The binder covers a surface of a Breoghania protein-tyrosine-phosphatase that is formed largely by loops, with adjoining strand and helix residues. It is a nanobody (VHH) of 112 residues, and both chains are numbered sequentially, without an antibody numbering scheme. All structures and binding outcomes described here are computed, and none is measured.

Target sequence: MCNVLFVCPDNAVLGPMAEACLNRAACGEMRAFSAAVHPAGRLHPRVERLLRGRGHATDALQPKSWEIFALPHAPAPDLLIGLGLRLPFVEPEWNGHPQRRHWHLTALDGDPAAGDIPALYQAIKTAVSDFLLDENGPPMRRAG

Starting binder sequence: EVQLVESGGGLVQAGGSLRLSCVASGISAGLNFMAWYRQPPGNERDWVATIIDGFISYADSVKGRFTVSRDNAKNTLYLQMNSLEPEDTATYYCWDLQRQIWGQGTLVTVSS

Predicted complex (target, then binder):
Amino acid sequence: MCNVLFVCPDNAVLGPMAEACLNRAACGEMRAFSAAVHPAGRLHPRVERLLRGRGHATDALQPKSWEIFALPHAPAPDLLIGLGLRLPFVEPEWNGHPQRRHWHLTALDGDPAAGDIPALYQAIKTAVSDFLLDENGPPMRRAG
Amino acid sequence: EVQLVESGGGLVQAGGSLRLSCVASGISAGLNFMAWYRQPPGNERDWVATIIDGFISYADSVKGRFTVSRDNAKNTLYLQMNSLEPEDTATYYCWDLQRQIWGQGTLVTVSS
């Protein structure tokens, strides 16, 4: 199981969509989470509505700080993926040694919440598909 | 306002079982980022178990004996404790990782 942590500005728009898409597509080989450096108070209502309408569970998608994943006994990230930001120079002290990537979303133009949410969802879905098919994709699965 | 209330503690003989409950109020979303801690008399709080979006981890000292579960319809987190030992005597706390809120605790005493 490879742990992927999407890191985004507020965990109200981009991260939740990426988490939902990857968890659906990966079929148990990976586990996606999302978080923010500065989390919002709640999931963006339009994002929540879109995700539910596309059949995603939304209960676990509420915004949260990325520091949760550095707590002792939390799932340690194997891969950090920046969405809509460059990863900060100062990071939490991870329990492992995650690889780091940044995804450029072609539909993203300024503030994600002000943008075309369905177009961002589609761009994220495409990025997830490309990620899963890429030869340089996710870290090798760990033996049980 | 979010509040966590633990219950189910009490006196039990070694080898016995108890089930603790942590009921959350003021929450509209499920209990997806939660932990159990315990504080033995005169000691610091020790980690017992964590549930993060369906992934559950246990301290080595309780693995195989304790089981975390939740019922999101009742906003309740459970800790099933089996094969209890006197060393399990402690006040047990639930903790909401997202909201950074502790419950008040429930005392478990295991007699030999």

In the starting model, the binder's CDR2 residues I52, D53 and F55 gather around target F33. CDR1 meets target D59, A60 and K64, CDR3 reaches target P63 and L71, and framework residue W47 rests on target H73. Each round mutates the binder that is the running best at that point, beginning with this design.

Round 1 combines F55K and S57V in CDR2 with Q98F in CDR3, and comes out far behind the starting design in the prediction. Beforehand, binder F55 lies against target R31 and F33, S57 grazes target H73, and Q98 hydrogen-bonds to the backbone of target P63. The variant cannot be placed reliably, so its contacts are unknown. A lysine beside target R31 may be repelled, but the three mutations cannot be judged separately.

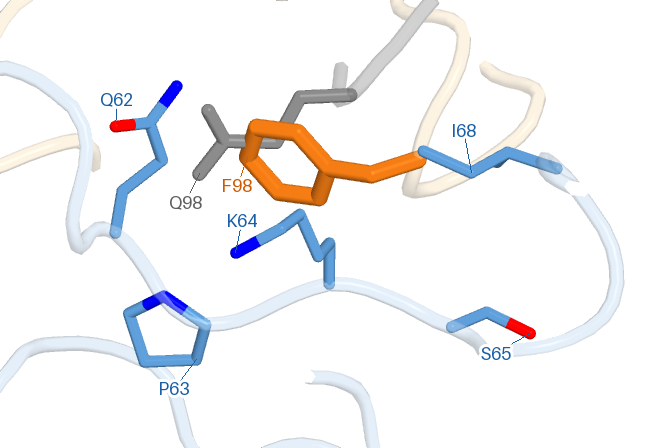
Binder Q98F near target Q62, P63 and K64, with the old side chain in gray, the new one in orange and target residues in blue. These views use one predicted model apiece and draw its polar contacts as dashes; the text follows the consensus of the predictions, so the two can differ.

In round 2, I52L alone comes out behind the running best. Binder I52, in CDR2, sits in a hydrophobic patch made of target F33, F69, A74 and P75. Leucine keeps only F69 and P75, and the neighbouring binder D53 also loses touch with target F33. Because the two side chains match in size and are both nonpolar, the position of the branch probably matters for the fit.

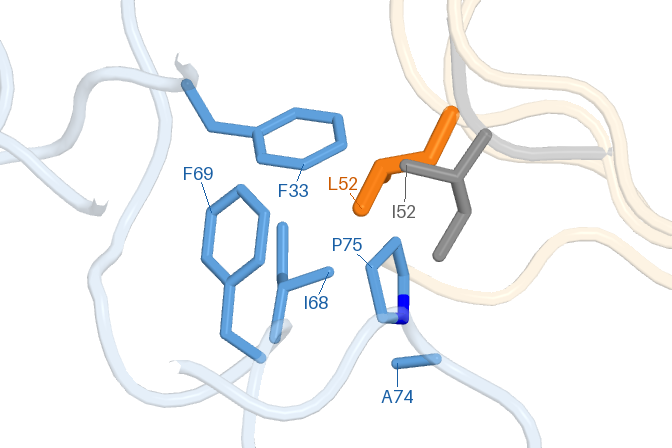
Binder I52L among target F33, F69, A74 and P75.

Round 3 tries I52N, which falls far behind in the prediction. Where isoleucine gave a defined fit to the hydrophobic patch, the asparagine variant has no dependable binding geometry. A likely reason is that burying an amide among nonpolar side chains removes it from water without supplying new hydrogen bonds.

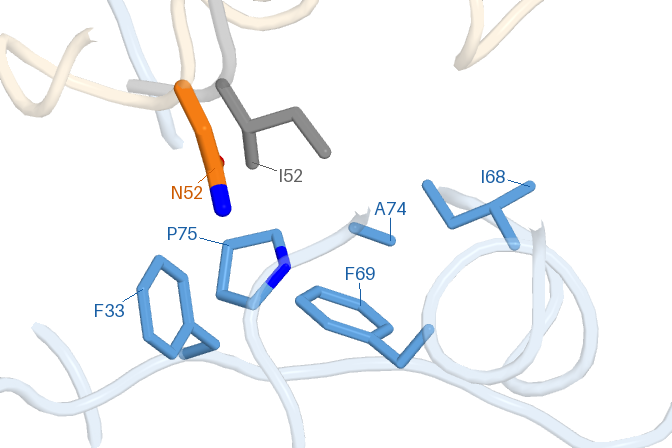
Binder I52N with target F33, I68, F69, A74 and P75.

With F55Y, round 4 comes out about level with the running best. The binder's ring stays on target F33 and exchanges its contact with target R31 for one with P75. The site appears to accommodate the added hydroxyl without benefiting from it, and phenylalanine is retained.

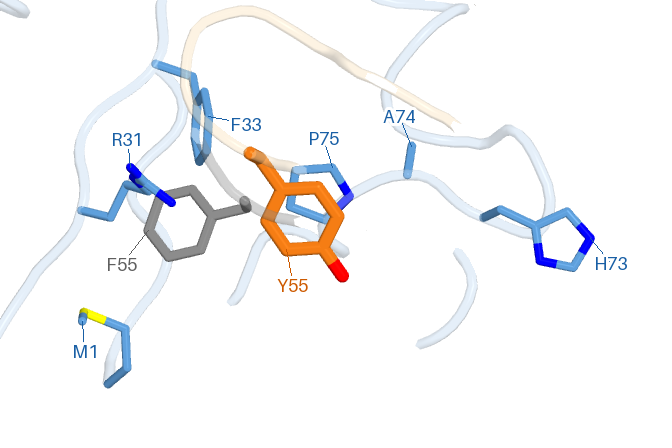
Binder F55Y beside target R31, F33 and P75.

Round 5 pairs the CDR2 mutations T50N and F55V, and the prediction is essentially unchanged. Binder T50 only brushes target H73, whereas N50 hydrogen-bonds to its backbone. Binder V55 touches target F33 and P75 in place of R31 and F33. The new bond might offset the loss of the ring, or both changes might be neutral; neither is carried forward.

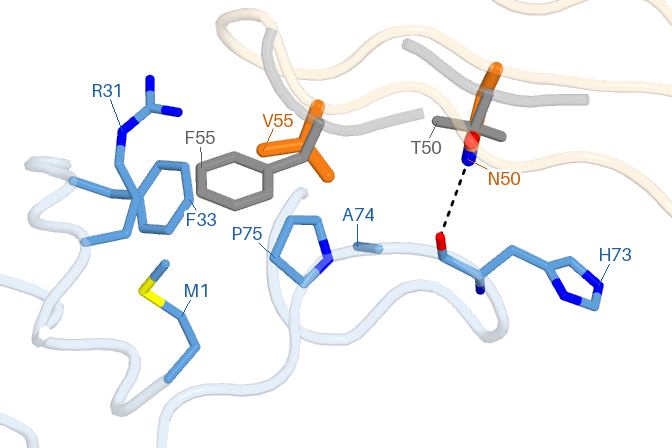
Binder F55V and T50N with target R31, F33, H73 and P75.

Round 6 introduces G30N in CDR1 with G54D and I56T in CDR2, and finishes about even with the running best. None of the original residues has a steady target contact. Binder N30 now hydrogen-bonds to target Q62, and D54 forms a salt bridge and a backbone hydrogen bond with target R31, while T56 stays unengaged. Binder F33 and Q98 gain contact with target I68, and D53 loses target F33. The added contacts bring no net predicted benefit, so the set is dropped.

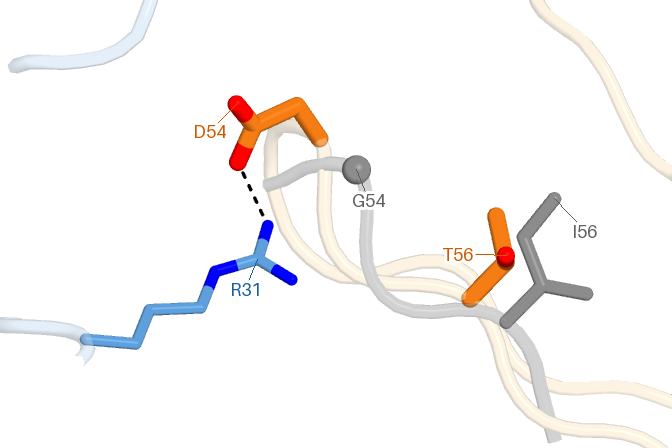
Binder G54D and I56T with target R31.

In round 7, F33A in CDR1 with D53N and F55L in CDR2 comes out neither ahead nor behind. Binder D53 sits close to the like charge of target E19. Neutral N53 instead hydrogen-bonds to target E19 and K64 and makes a backbone hydrogen bond with R31. Binder position 33 shifts from target K64 to I68, and position 55 trades target R31 for P75. Relief of repulsion may be balanced by the loss of two aromatic rings. The starting design remains the running best.

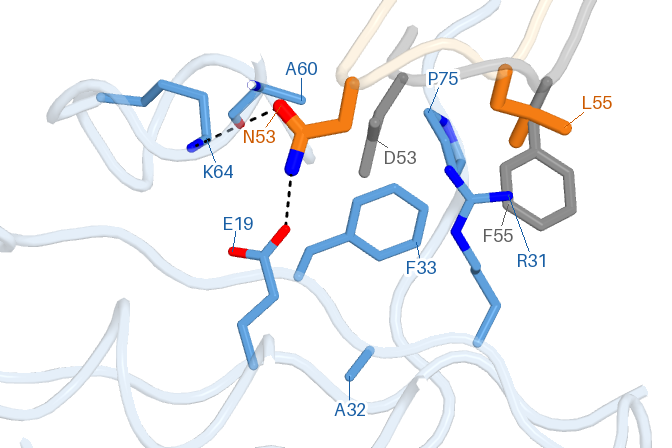
Binder D53N and F55L with target E19, R31, F33, K64 and P75.

D53W, the sole mutation of round 8, lands far behind in the prediction. The original aspartate fits against target F33 and A60 despite the nearby E19, whereas the tryptophan variant finds no convincing placement. Removing the charge is therefore not enough, and the indole is probably too bulky for this space.

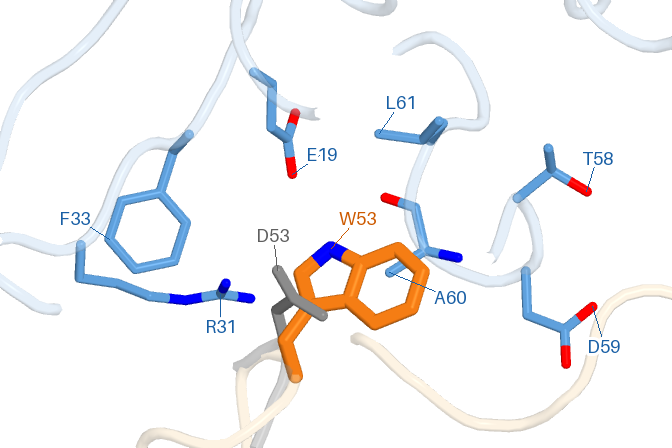
Binder D53W, with the variant laid onto the earlier design's pose, near target E19, F33 and A60.

Round 9 makes F55A and comes out behind. Alanine still touches target F33, but it loses target R31 and does not pick up P75 as tyrosine, valine and leucine do. A methyl group seems too small to cover this part of the surface adequately.

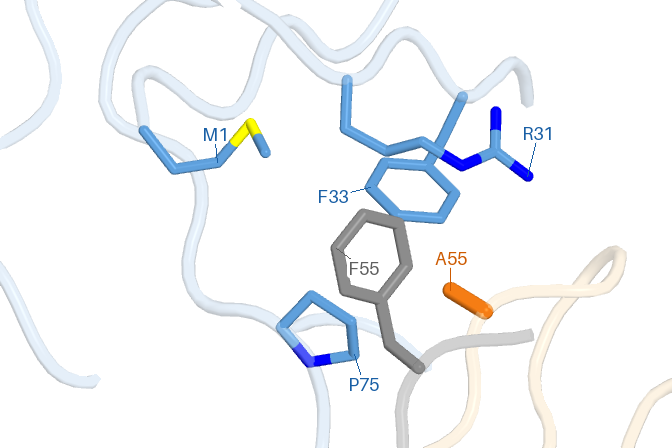
Binder F55A beside target R31, F33 and P75.

Round 10 brings together D53V, F55W and the CDR3 mutation L97K, and the variant trails the running best. In the parent, binder D53 meets target F33 and A60, F55 meets target R31 and F33, and L97 rests on target L71. The new complex is too uncertain for contacts to be assigned. A charge beside L71 or an oversized ring could be responsible, so little can be concluded about V53.

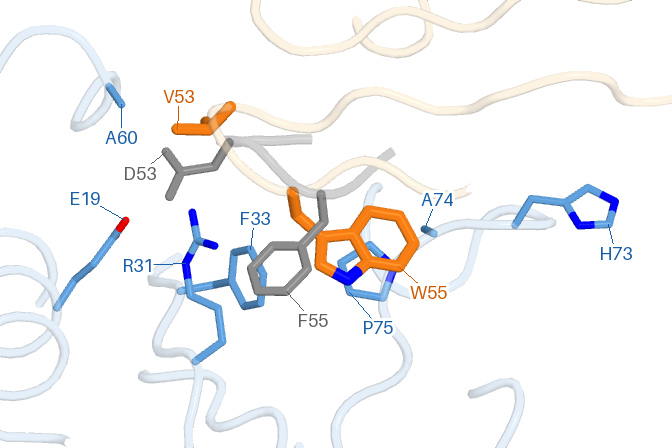
Binder F55W and D53V with target E19, R31, F33, A60 and P75.

Round 11 combines D53I with Q98L and comes out ahead in the prediction. Binder I53 keeps the contacts with target F33 and A60 without placing a negative charge near E19. Binder L98 gives up the hydrogen bond to the backbone of target P63 and lies along Q62 and K64, whose methylene groups can suit a nonpolar partner. Binder L97 loses target L71. Relief of repulsion is a plausible contributor, although neither mutation is tested alone. Both pass into the new running best.

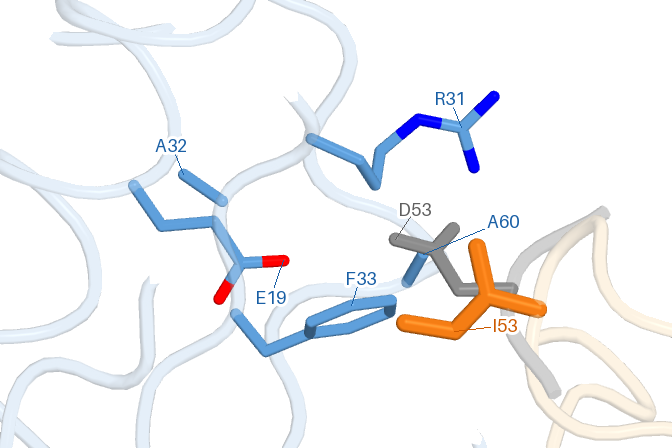
Binder D53I near target E19, F33 and A60.

In round 12, I53Y puts the design behind this new running best. Tyrosine retains target F33 and A60, extends to K64 and F69, and hydrogen-bonds to E19 and K64. These richer contacts do not explain the result. Together with D53W, it suggests that a large ring carries a cost at this position.

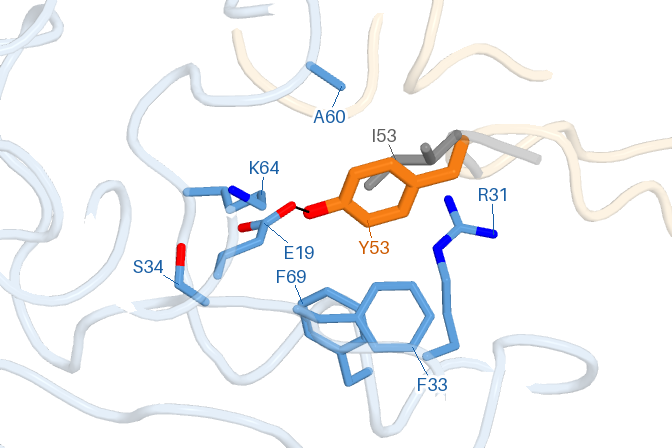
Binder I53Y among target E19, F33, A60, K64 and F69.

Round 13 tests G54D by itself, and the variant comes out ahead. Binder G54 hardly reaches target R31, whereas aspartate forms a salt bridge with it, the probable source of the predicted gain. The same mutation gave no net advantage in round 6, where it had different companions and a neighbouring aspartate at position 53. D54 is carried forward alongside I53 and L98.

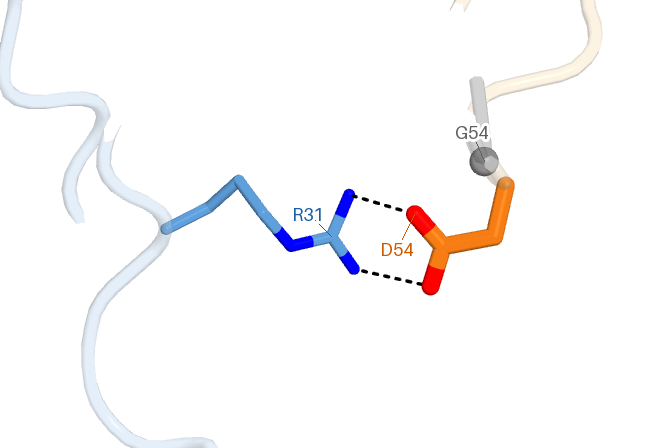
Binder G54D with target R31.

G30N and F55A together leave round 14 behind in the prediction. In the running best, binder G30 makes a backbone hydrogen bond with target Q62. N30 also hydrogen-bonds to Q62, but the adjacent binder A29 loses its contact there. Binder F55 now rests on target P75, while alanine only skims R31 and P75. The result agrees with round 9, though G30N may share the cost.

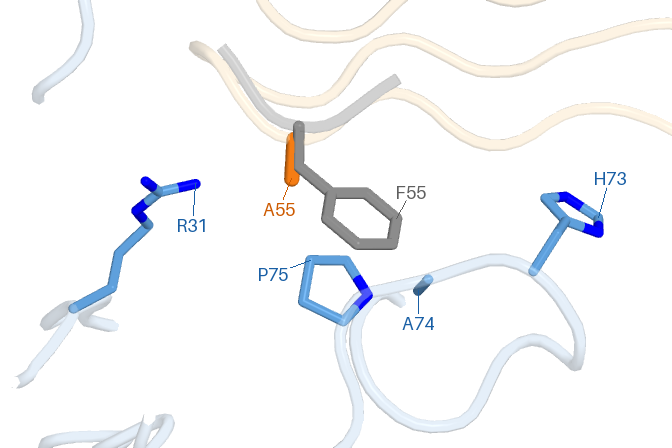
Binder F55A with target R31, H73, A74 and P75.

Round 15 makes the single mutation F55L, which comes out behind the running best. Both side chains contact target P75, so a change of partner is not the explanation. The broad, flat ring may cover this surface better. Leucine and valine were tolerated here earlier, but only in the starting design and with other mutations that could have compensated.

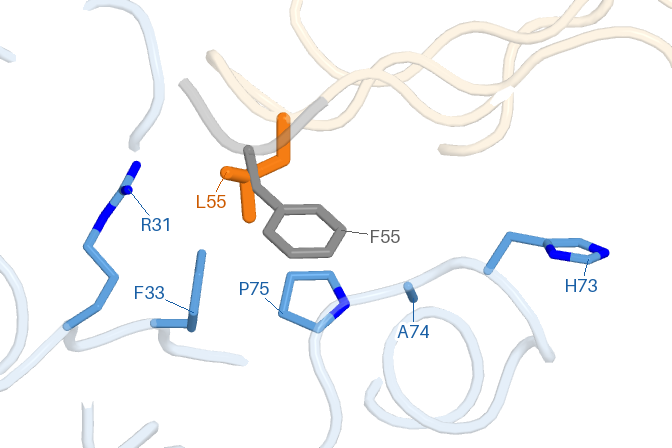
Binder F55L beside target R31, F33, A74 and P75.

Round 16 combines A29W in CDR1 with D54E and L98Y, and the prediction places it far behind. Binder W29 still touches target Q62, and E54 preserves the salt bridge with target R31. Binder Y98 keeps target K64 but moves from Q62 to P63, hydrogen-bonding to its backbone. Binder F33 gains contact with target Q62 as G30 loses its bond there. Two new bulky rings may disturb the fit around Q62, but no mutation is isolated.

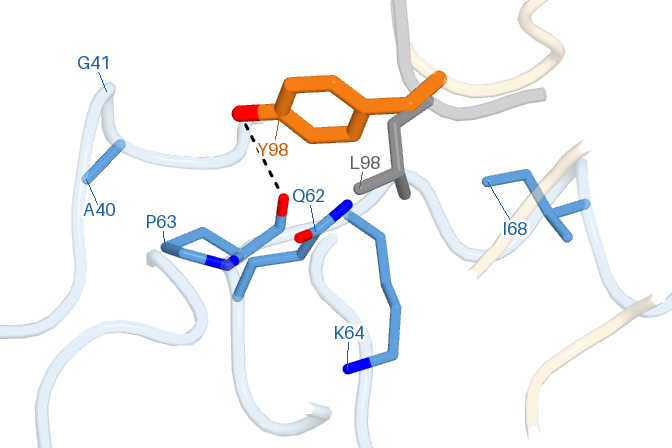
Binder L98Y near target Q62, P63 and K64.

In round 17, N32F in CDR1 with D54K and L98I comes out ahead. Binder F32 replaces a hydrogen bond to the backbone of target D59 with ring contact, and keeps target A60. Binder I98 stays on target Q62 and K64, and the neighbouring R99 gains a hydrogen bond to target Q62. Binder K54 loses the salt bridge and has no stable partner. Gains at the other positions may outweigh that loss, so lysine itself is not shown to help. All three mutations enter the running best.

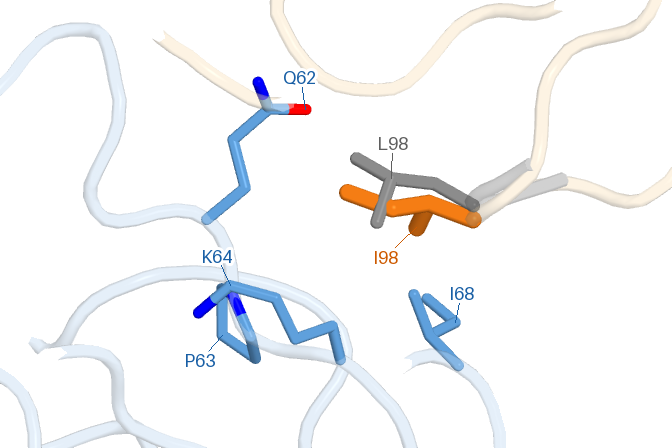
Binder L98I with target Q62, P63, K64 and I68.

Round 18 pairs S57N with I98Y and comes out far behind in the prediction. Binder S57 by now hydrogen-bonds to the backbone of target H73, which asparagine scarcely contacts. Binder Y98 again bonds to the backbone of target P63 and keeps K64 while leaving Q62. Also lost are the bond from binder R99 to target Q62 and the contacts of binder F55 with target A74 and binder L97 with target I68. Both CDR2 and CDR3 appear to fit less well, and either mutation could contribute.

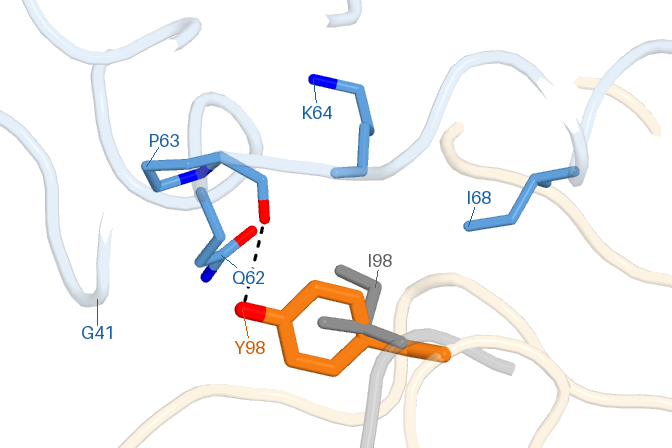
Binder I98Y near target Q62, P63, K64 and I68.

The best design overall is that of round 17. It differs from the start by N32F, D53I, G54K and Q98I, comes out far ahead of it in the prediction, and has a confidently modelled interface.

Final binder sequence: EVQLVESGGGLVQAGGSLRLSCVASGISAGLFFMAWYRQPPGNERDWVATIIIKFISYADSVKGRFTVSRDNAKNTLYLQMNSLEPEDTATYYCWDLIRQIWGQGTLVTVSS

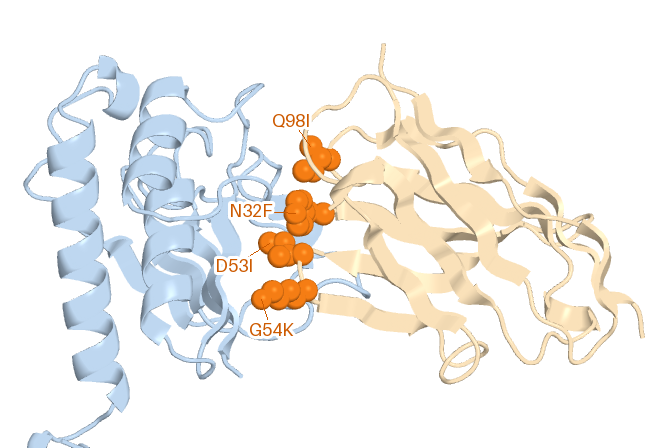
The whole final complex, with the target in pale blue, the binder in pale orange and the side chains that differ from the start as orange spheres.

Against this target, the predictions favor a closely fitted, nonpolar CDR2 over target F33, A60, A74 and P75. Binder position 52 prefers isoleucine to either leucine or asparagine. Position 53, near target E19, appears to suit an uncharged side chain of moderate size such as isoleucine. Position 55 is best served by phenylalanine, with tyrosine comparable in the starting design. An aspartate at 54 can improve predicted binding, apparently by pairing with target R31, although the best design does without it.

Along the target loop from D59 to K64, the favored combination has phenylalanine at binder position 32 and a branched aliphatic residue at 98, both supported only by grouped mutations. In the final model, binder A29, G30 and R99 engage target Q62, and binder F33 lies on target K64. Binder L97 covers target I68 and L71, while binder W47 and S57 hold target H73.

The predictions argue against a polar residue such as asparagine at binder position 52, large rings at 53 and truncation of 55 to alanine. Aromatic residues at 98 are also suspect, since every variant carrying one comes out far behind, though always with other mutations. Extra hydrogen bonds alone are a poor guide on this surface, where side-chain size and shape appear to matter more.